# Redesigning a Minibinder against a HEAT Repeat Protein from Planctomycetia

The target is a HEAT repeat protein from Planctomycetia, and the sequence used may be a single domain of it.

Target sequence: MKDRFPGFKKCLAMMRKRNGQSREEGFHWLRPHASEYVRELVEEFGKESDHGLRCWLLELIGFAKSPAAFDFLAEQLRGHDERLRYWAIWALKHLETNEARTLLWHARSFTFRSPGETEAFRTDLDTVVNDRSSQ

Starting binder sequence: SEEEIQAALQLGKEFEEFLEEEKERSEEKGDEKLVKNIEFILKQIRGFIENGPEGVDEEEVKKRKKENEDKPFGPIAESLLIIVEKMKEAL

Predicted structure:
């Protein structure tokens, strides 16, 4: 009973509470089941207005490692929010597909409305793509 | 400018290296169609490195991109065309 997955809707409800411990518990319950709910995660992202929760939804979609999310994730690369773009880059890398790797390589040429935004994007892209650079 | 020309050539060489890795991954998966498509783009980027934009059959690249636009080939073909355009703008 107590060790059962509470269900997608209950985990989301926990993640929406003001209590930080409840939010983390909901996220951690949902994370190992993310691959079962890719469509629902994308739908909830579209409805969600809270910035932090939107970032967590992208992170969960990334943990799902589902190629079905590719088009959705590619769309998020062109958004204006640096944190959401970062998680989209991260999620695309974790798909580990030819199309995701090629898109991320191509993204080196993306430009945004300002030079600062473009430079921030390229920095995040390099950071995520080269994330074994401890040496 | 000469700096822009050299930057485009360097980008082309980096793209060639990327494609060699993607070709190897596609071979390991047995994706024969993608392997052949990558080999076609490899021929184009090598022609670009050697002869600049004139070494690329851009019309054939665009044709194949359109024929394969809902496959992983589309982004590969688009990346090639962007590199070629950067060189043209630098010239």
């Amino acid at each position: 009973m107590k060790d059962r997955f509470p269900g997608f809707k209950k985990c989301l409800a926990m993640m929406r509470k003001r209590n930080g411990q409840s939010r983390e518990e909901g996220f951690h319950w949902l994370r190992p089941h993310a691959s079962e709910y890719v469509r629902e995660l994308v739908e909830e992202f579209g409805k969600e207005s809270d910035h932090g929760l939107r970032c967590w939804l992208l992170e969960l979609i990334g943990f799902a490692k589902s190629p079905a999310a590719f088009d959705f994730l590619a769309e998020q690369l062109r958004g204006h929010d640096e944190r959401l773009r970062y998680w989209a880059i991260w999620a695309l890398k974790h798909l580990e597909t030819n199309e995701a790797r090629t898109l991320l390589w191509h993204a080196r040429s993306f430009t945004f409305r300002s030079p600062g935004e473009t430079e921030a994007f390229r920095t995040d892209l390099d950071t995520v793509v080269n994330d074994r650079s401890s040496q | 400018s000469e700096e822009e020309i050299q930057a485009a050539l360097q980008l082309g060489k980096e793209f060639e290296e990327f494609l060699e890795e993607e070709k190897e991954r596609s071979e390991e998966k047995g994706d024969e169609k993608l392997v052949k498509n990558i080999e076609f783009i490899l021929k184009q980027i090598r022609g670009f490195i050697e002869n600049g934009p004139e070494g690329v059959d851009e019309e054939e690249v665009k044709k194949r991109k359109k024929e394969n636009e809902d496959k992983p080939f589309g982004p590969i073909a688009e990346s090639l065309l962007i590199i070629v355009e950067k060189m043209k703008e630098a010239l």

Every structure and every binding outcome described here was computed; none was measured in a laboratory.

## 1. Phe15Ile/Ser79Ala

The first candidate changed two binder residues in the starting design, Phe15 on helix 1 and Ser79 on helix 4. If Phe15Ile/Ser79Ala was made, the binder was predicted to bind the target far worse. In the starting design, both residues lay against the target's Trp105, and Ser79 also hydrogen-bonded to the target's His106. The model of the variant did not settle on a trustworthy arrangement, so its new contacts cannot be read. Isoleucine is not aromatic and alanine cannot hydrogen-bond through its side chain, so either loss may have contributed; the pair does not say which mattered more. The starting design remained the current lead.

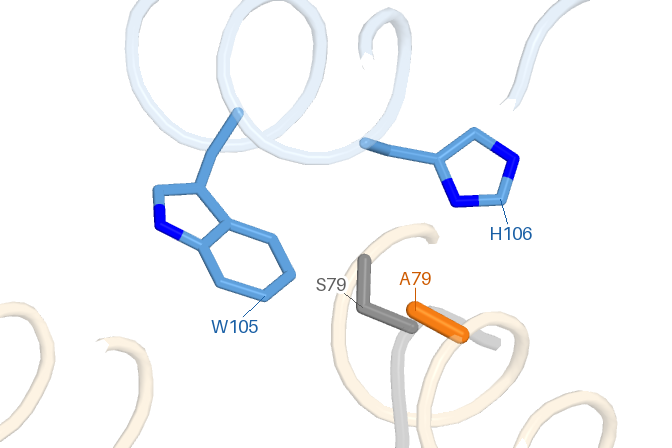
Close-up of Ser79Ala, laid onto the earlier design's pose, near target residues Trp105 and His106, with the old side chain gray, the new one orange and the target blue. Here and below, any dashes link polar atoms that lie close in one sampled model; some don't hold up in repeat predictions, and the text doesn't count them.

## 2. Leu11Val/Glu22Asp

Both of these mutations shortened a side chain on binder helix 1. Swapping in Leu11Val/Glu22Asp was predicted to leave a far weaker binder. Leu11 had rested on the target's Trp105. Glu22 had done more: it formed a salt bridge with the target's Arg101, lay along that same residue, and hydrogen-bonded to the target's Asn98. No reliable placement emerged for the variant. Aspartate keeps the negative charge but reaches less far, and valine offers less greasy surface than leucine, so lost reach and lost bulk are both plausible causes. The starting design stayed in the lead.

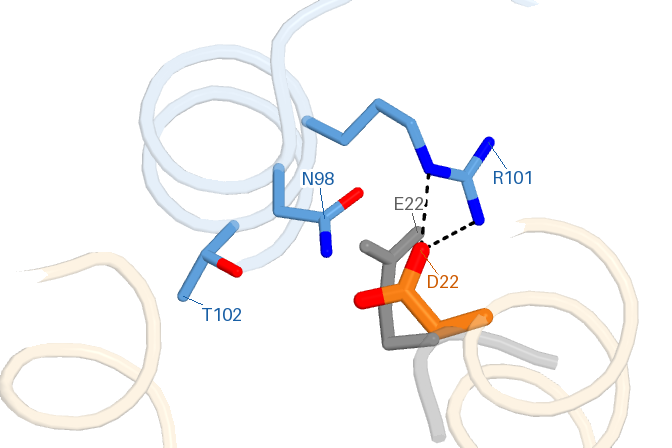
Close-up of Glu22Asp beside target residues Asn98, Arg101 and Thr102.

## 3. Glu14Phe/Phe18Leu

This candidate altered two more helix 1 residues of the binder. Grafting Glu14Phe/Phe18Leu onto the current lead was predicted to loosen its grip on the target severely. Glu14 had made a salt bridge with the target's Arg108, while Phe18 had packed against three target residues, Arg101, Thr102 and Trp105. The variant's pose was too uncertain to show what replaced those contacts. Phenylalanine carries no charge with which to pair with Arg108, and leucine is smaller than phenylalanine and not aromatic. Either change could have hurt, and the two were not separated here. The lead did not change.

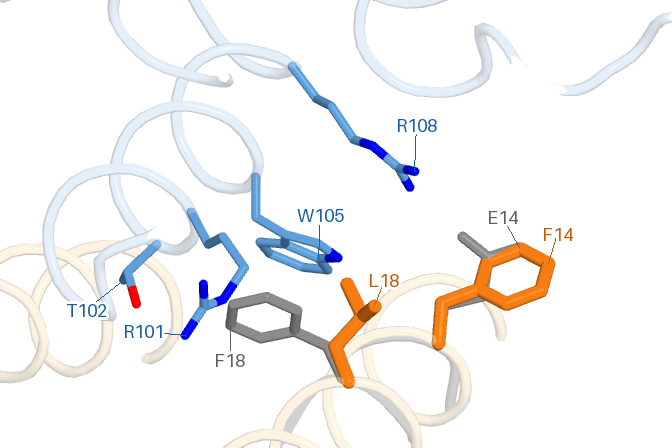
Close-up of Phe18Leu and Glu14Phe, laid onto the earlier design's pose, near target residues Arg101, Thr102, Trp105 and Arg108.

## 4. Glu22Gln

Here Glu22, on binder helix 1, was changed alone. On this prediction, Glu22Gln would make binding far weaker. Glutamine is nearly the same size as glutamate and still polar, but it is neutral. The original residue had paired its negative charge with the target's Arg101 and hydrogen-bonded to the target's Asn98. The variant gave no dependable pose, so the fate of the hydrogen bond is unknown. The likeliest explanation is the missing charge, since a neutral side chain cannot form a salt bridge with arginine. The starting design was kept.

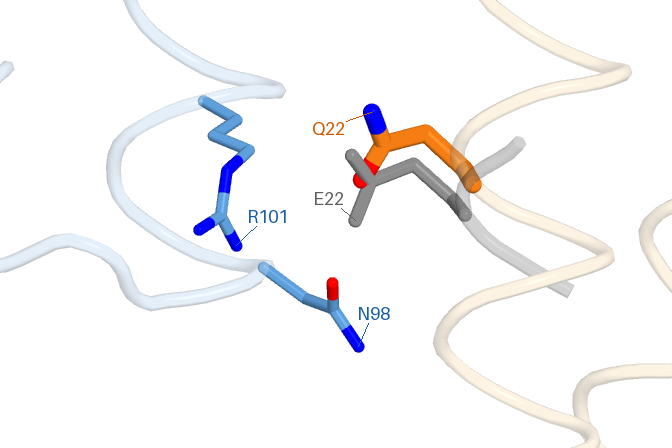
Close-up of Glu22Gln beside target residues Asn98 and Arg101.

## 5. Arg25Phe/Pro72Thr

This pair joined a change on binder helix 1 to one on helix 4. When introduced into the current lead, Arg25Phe/Pro72Thr was predicted to have about no effect on binding to the target. Arg25 had lain against the target's Arg101 despite their like charges; Phe25 still packed there and also touched the target's Glu96. Pro72 had only grazed Asn98 and Glu99, whereas Thr72 settled against Asn98. Elsewhere, the binder's Lys29 gained a hydrogen bond to the backbone of Glu96, while the binder's Ile82 lost its contact with His106. Removing a like charge might have been expected to help, but the modelled gains and losses may simply have offset one another. The lead was unchanged.

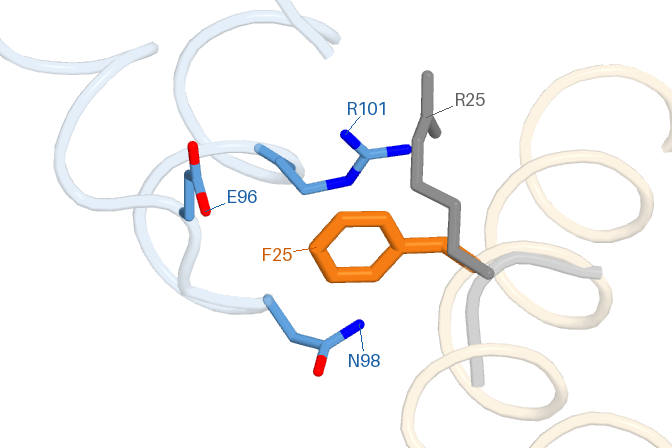
Close-up of Arg25Phe, with the old binder laid onto the new pose, near target residues Glu96, Asn98 and Arg101.

## 6. Glu14Asp/Phe18Leu

Leu18 was tried again, this time with a position 14 mutation that preserved the negative charge. If Glu14Asp/Phe18Leu was made, the binder was predicted to bind the target far worse. The contacts at stake were the Glu14 salt bridge with the target's Arg108 and Phe18's packing on Arg101, Thr102 and Trp105. The model again failed to place the variant with confidence. Keeping a negative charge at position 14 was evidently not enough to rescue this combination. Smaller side chains at both positions may have cost contact, but the individual shares remain unresolved. The starting design still led.

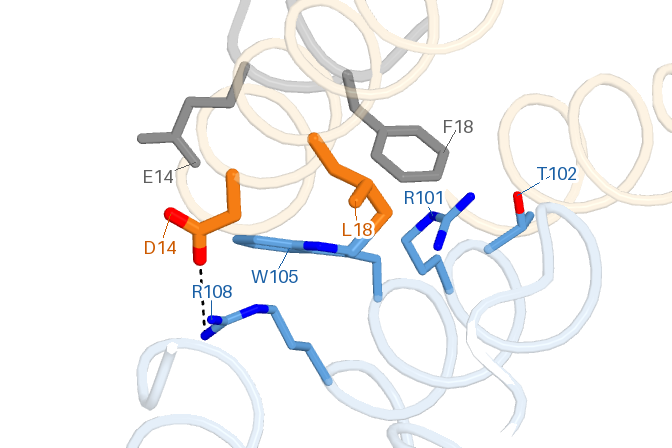
Close-up of Phe18Leu and Glu14Asp near target residues Arg101, Thr102, Trp105 and Arg108.

## 7. Ser79Asn

Ser79 sits on binder helix 4, facing the target's Trp105 and His106. Swapping in Ser79Asn was predicted to give a binder that bound about as well as the current lead. Asparagine kept both the packing on Trp105 and the hydrogen bond to His106, and it added packing on His106. The binder's Pro72 also came to rest on Asn98, while Ile82 lost its contact with His106. Asparagine is larger than serine but likewise polar, which may be why the substitution was tolerated in this setting. With no clear advantage, it was not carried forward.

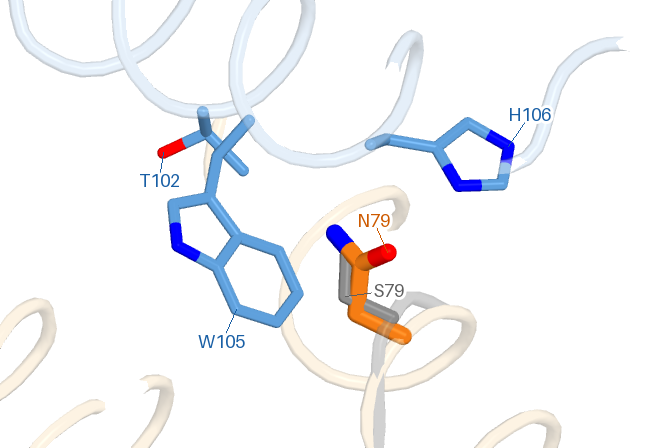
Close-up of Ser79Asn near target residues Thr102, Trp105 and His106.

## 8. Glu22Asp

This candidate tested the aspartate at position 22 without the earlier change at Leu11. Grafting Glu22Asp onto the current lead was predicted to loosen its grip on the target. The glutamate's salt bridge and packing with the target's Arg101, and its hydrogen bond to Asn98, were again in question, and the new pose was too unsure to show which survived. Because charge was retained, the shorter reach of aspartate is the natural suspect. The predicted loss was plain, though less severe than when Leu11Val came with it. The starting design remained in place.

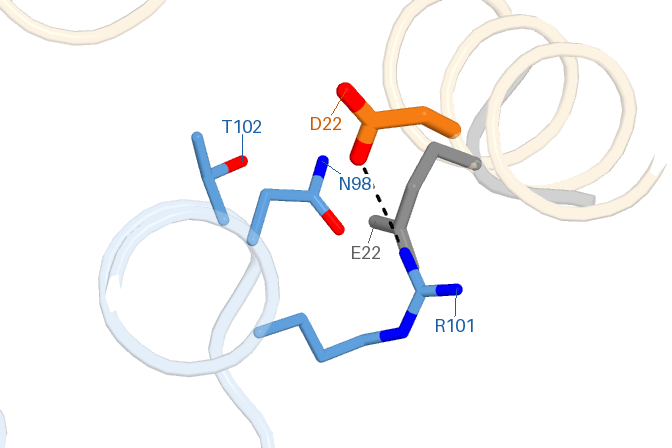
Close-up of Glu22Asp beside target residues Asn98, Arg101 and Thr102.

## 9. Glu14His

Position 14, on binder helix 1, was now varied alone. On this prediction, Glu14His would make binding weaker. Glu14 had held a salt bridge with the target's Arg108. Histidine is usually neutral or partly positive, so it cannot supply the negative charge that arginine attracts. That is a reasonable explanation for the loss, although the variant's contacts could not be read with any assurance. This result isolated a cost at position 14 that the earlier double mutants could not. The lead stayed as it was.

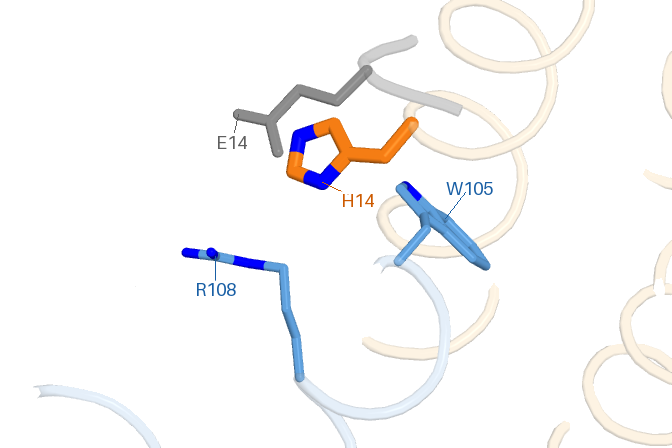
Close-up of Glu14His near target residues Trp105 and Arg108.

## 10. Phe18Met

Phe18, on binder helix 1, was replaced with another large hydrophobic residue. When introduced into the current lead, Phe18Met was predicted to impair binding to the target greatly. The phenylalanine had covered the target's Arg101, Thr102 and Trp105. Methionine is greasy and flexible but has no aromatic ring, and the model found no convincing arrangement for it. The inference is that hydrophobic character alone did not suffice at this position. The starting design was retained.

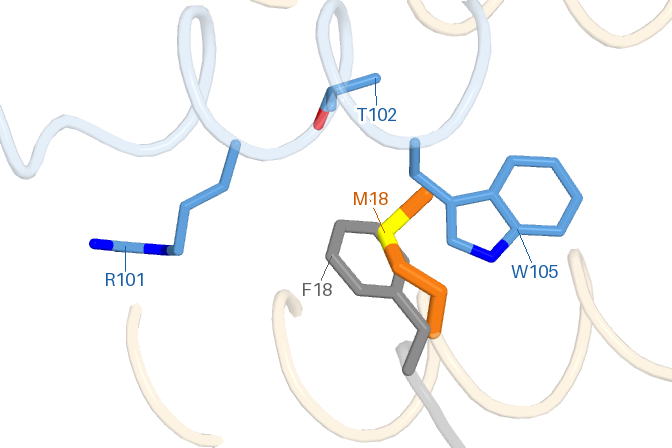
Close-up of Phe18Met near target residues Arg101, Thr102 and Trp105.

## 11. Glu22Lys

The next candidate reversed the charge at position 22 of the binder. If Glu22Lys was made, the binder was predicted to bind the target far worse. Glu22 had formed a salt bridge with the target's Arg101 and hydrogen-bonded to Asn98. Lysine instead brings a positive charge towards a positively charged arginine, so repulsion probably replaced attraction. The modelled pose was not firm enough to show where the lysine went. The lead did not move.

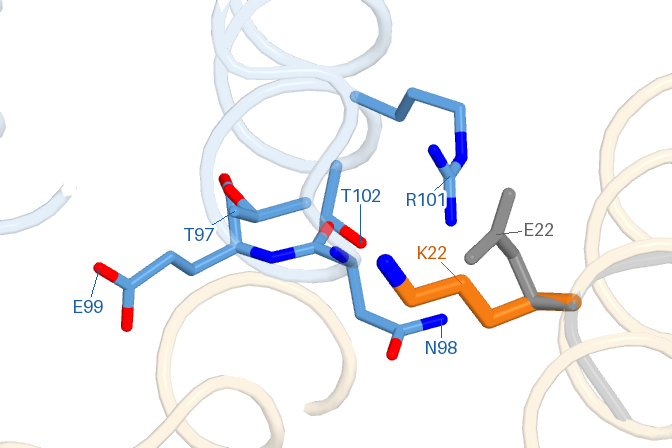
Close-up of Glu22Lys, laid onto the earlier design's pose, near target residues Thr97, Asn98, Glu99, Arg101 and Thr102.

## 12. Phe18Val

Position 18 next received a much smaller hydrophobic side chain. Swapping in Phe18Val was predicted to leave a far weaker binder. Valine lacks both the ring and much of the volume with which Phe18 had packed on the target's Arg101, Thr102 and Trp105. The variant did not yield a pose worth interpreting in detail, but loss of aromatic surface is a sensible reading, and it agrees with the result for methionine. The starting design continued as the lead.

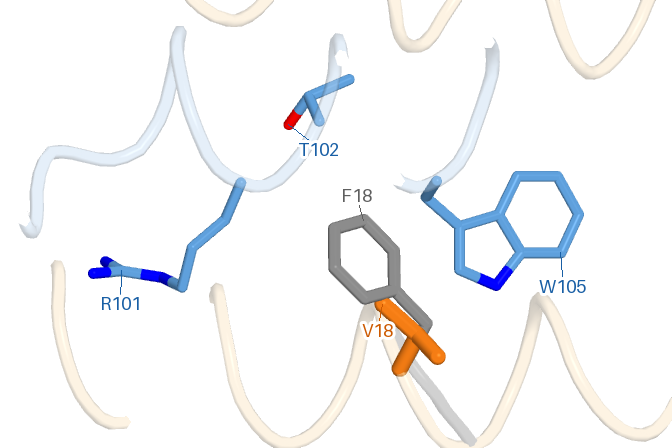
Close-up of Phe18Val, laid onto the earlier design's pose, near target residues Arg101, Thr102 and Trp105.

## 13. Phe15Met/Phe18Met

Two neighbouring phenylalanines on binder helix 1 were changed to methionine together. Grafting Phe15Met/Phe18Met onto the current lead was predicted to loosen its grip on the target severely. Both phenylalanines had packed on the target's Trp105, and Phe18 also reached Arg101 and Thr102. No secure placement was found for the double mutant. Loss of both rings may explain the outcome, but Phe18Met had already been predicted to do great harm alone, so Phe15Met's own share is unknown. The lead was untouched.

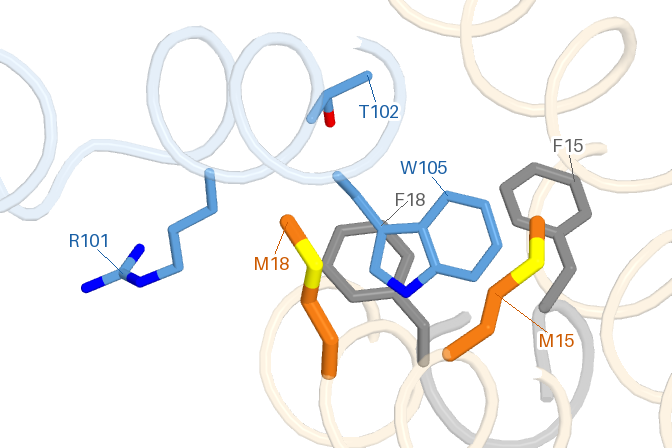
Close-up of Phe18Met and Phe15Met near target residues Arg101, Thr102 and Trp105.

## 14. Pro75Arg/Ile76Leu

Attention shifted to binder helix 4, where Pro75 and Ile76 both packed on the target's Thr102. On this prediction, Pro75Arg/Ile76Leu would make binding far stronger. Arg75 reached the target's Phe70 and Leu103, while Leu76 kept the contact with Thr102. The binder's Ile82 lost its packing on His106. The longer side chain at position 75 probably opened up new contact surface, though Leu76 was not tested separately and may have contributed. This double mutant became the current lead, and both mutations were carried forward.

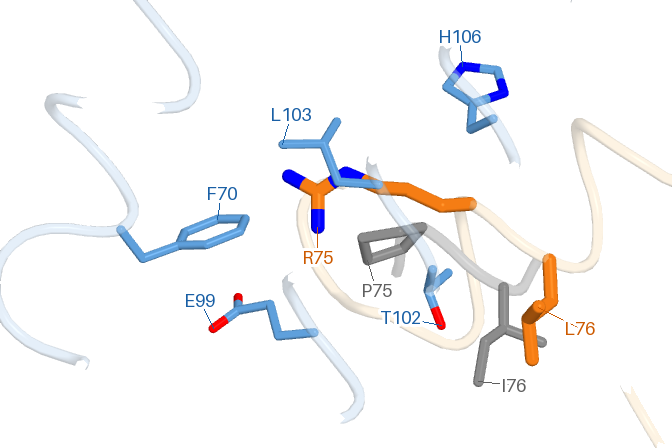
Close-up of Pro75Arg and Ile76Leu near target residues Phe70, Glu99, Thr102, Leu103 and His106.

## 15. Pro72Ala

This mutation was added to the new lead, at a helix 4 position close to the one just altered. When introduced into this binder, Pro72Ala was predicted to improve binding to the target. Pro72 had packed on the target's Glu99, yet Ala72 only brushed Asn98 and Thr102. Direct contacts therefore do not explain the gain. Alanine generally suits a helix better than proline, so a more comfortable helix is one possible reason. The mutation was kept, and the resulting binder became the current lead.

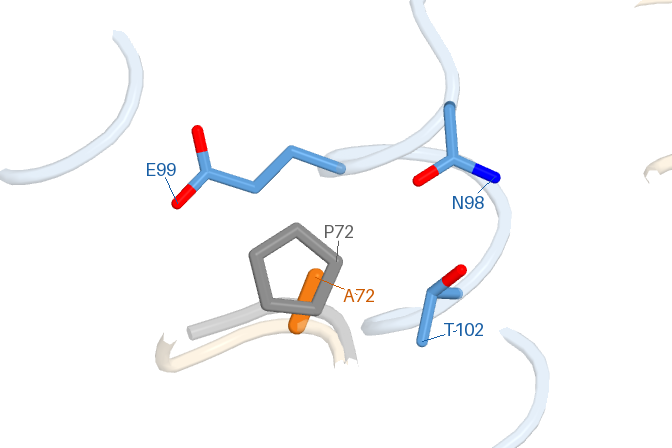
Close-up of Pro72Ala near target residues Asn98, Glu99 and Thr102.

## 16. Arg75Phe

The arginine recently introduced at position 75 was now replaced by phenylalanine. If Arg75Phe was made, the binder was predicted to bind the target better. Arg75 had packed on the target's Phe70, Leu103 and His106; Phe75 kept all three and added Thr102. The binder's Lys71 also formed a salt bridge with the target's Asp71, and Ala72 now packed on Thr102, although Leu11 lost its contact with Trp105. An aromatic, hydrophobic side chain probably suits this partly greasy patch better than a charged one. Phe75 was carried forward in the new current lead.

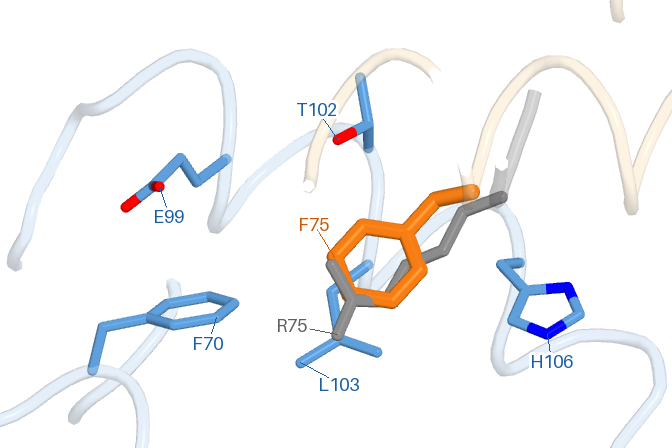
Close-up of Arg75Phe near target residues Phe70, Glu99, Thr102, Leu103 and His106.

## 17. Pro53Ala

Pro53 lies in a binder loop, away from the interface. Swapping in Pro53Ala was predicted to give a binder that bound about as well as the current lead. Neither the proline nor the alanine made a steady contact with the target, so the absence of a clear effect fits the modelled interface. The mutation was not adopted.

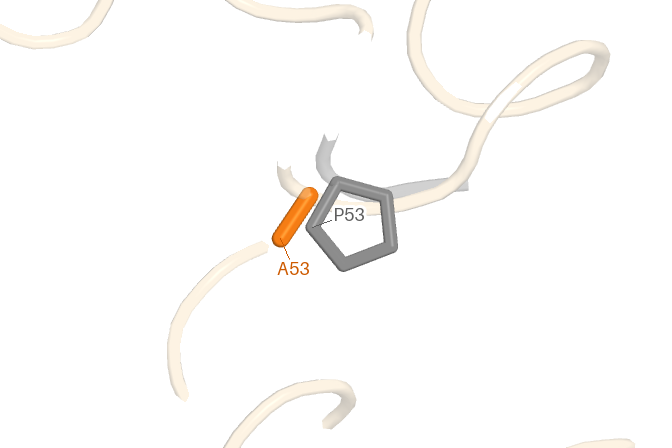
Close-up of Pro53Ala, with no target residue near enough to be drawn.

## 18. Phe75Thr

Position 75, on binder helix 4, was tested with a small polar residue. Grafting Phe75Thr onto the current lead was predicted to loosen its grip on the target. Thr75 still touched the target's Thr102 and His106 but gave up Phe70 and Leu103. The binder's Leu11, Ser79 and Ile83 all gained packing on Trp105, while Glu14 lost its packing there and Ala72 lost Thr102. Those gains evidently did not compensate, perhaps because threonine is too small to cover the hydrophobic patch that Phe75 had filled. Phe75 was retained.

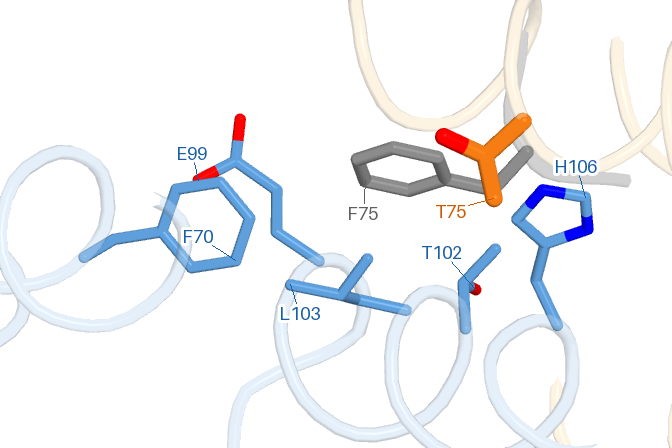
Close-up of Phe75Thr near target residues Phe70, Glu99, Thr102, Leu103 and His106.

## 19. Ser79Asn

Asparagine returned to position 79, now in the improved binder rather than the starting design. On this prediction, Ser79Asn would make binding weaker. Ser79 had made only light contact with the target's Trp105 and His106; Asn79 packed on Trp105 and hydrogen-bonded to His106. Those local gains do not explain the loss. Elsewhere, Glu14 gave up its packing on Trp105 and Ala72 its packing on Thr102, so the larger side chain may have disturbed its surroundings. Serine stayed.

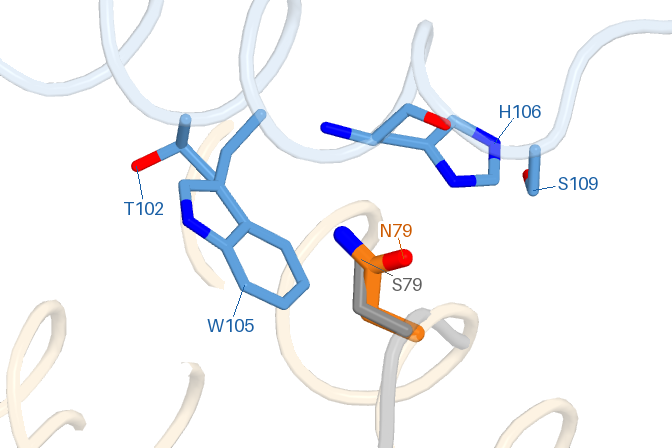
Close-up of Ser79Asn near target residues Thr102, Trp105, His106 and Ser109.

## The final binder and what this target wants

The best design overall was the one carrying Pro72Ala, Pro75Phe and Ile76Leu, predicted to bind far better than the starting binder.

Final binder sequence: SEEEIQAALQLGKEFEEFLEEEKERSEEKGDEKLVKNIEFILKQIRGFIENGPEGVDEEEVKKRKKENEDKAFGFLAESLLIIVEKMKEAL

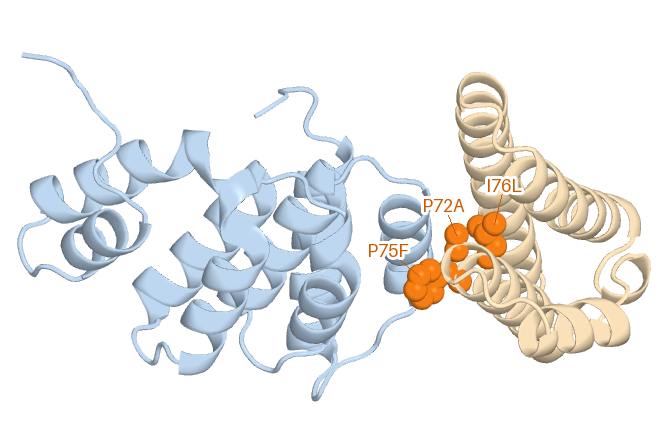
The whole final complex, with the target pale blue, the binder pale orange, and the side chains that differ from the start shown as orange spheres.

The predictions favor a binder that meets this target with two helices. On helix 1, position 18 wants phenylalanine, packed on the target's Arg101, Thr102 and Trp105; methionine and valine each failed badly alone, and leucine fared no better in combinations. Phenylalanine also looks sensible at position 15, against Trp105, though its replacements were only tested alongside other mutations.

Charge matters next to these aromatics. Position 22 wants glutamate, which faces Arg101 and Asn98. Aspartate, glutamine and lysine were all predicted to weaken binding, so both negative charge and sufficient length appear important. Position 14 also favors glutamate, opposite Arg108. Histidine weakened binding there by itself, while the phenylalanine and aspartate results were clouded by Leu18.

On helix 4, position 75 favors a large aromatic side chain that can cover Phe70, Thr102, Leu103 and His106. Phenylalanine outperformed both arginine and threonine. Alanine is favored at position 72, for reasons the contacts do not reveal, and leucine at position 76 is compatible with the best design but was never isolated. Serine is the safer choice at position 79, since asparagine made no clear difference at first and was unfavorable later.

The main things to avoid are trimming or replacing Phe18, neutralizing or reversing Glu22, and putting a small polar residue at position 75. Position 25 is less settled: phenylalanine there, tested with Thr72, brought no clear change. More broadly, a new local contact was no guarantee of a better predicted binder.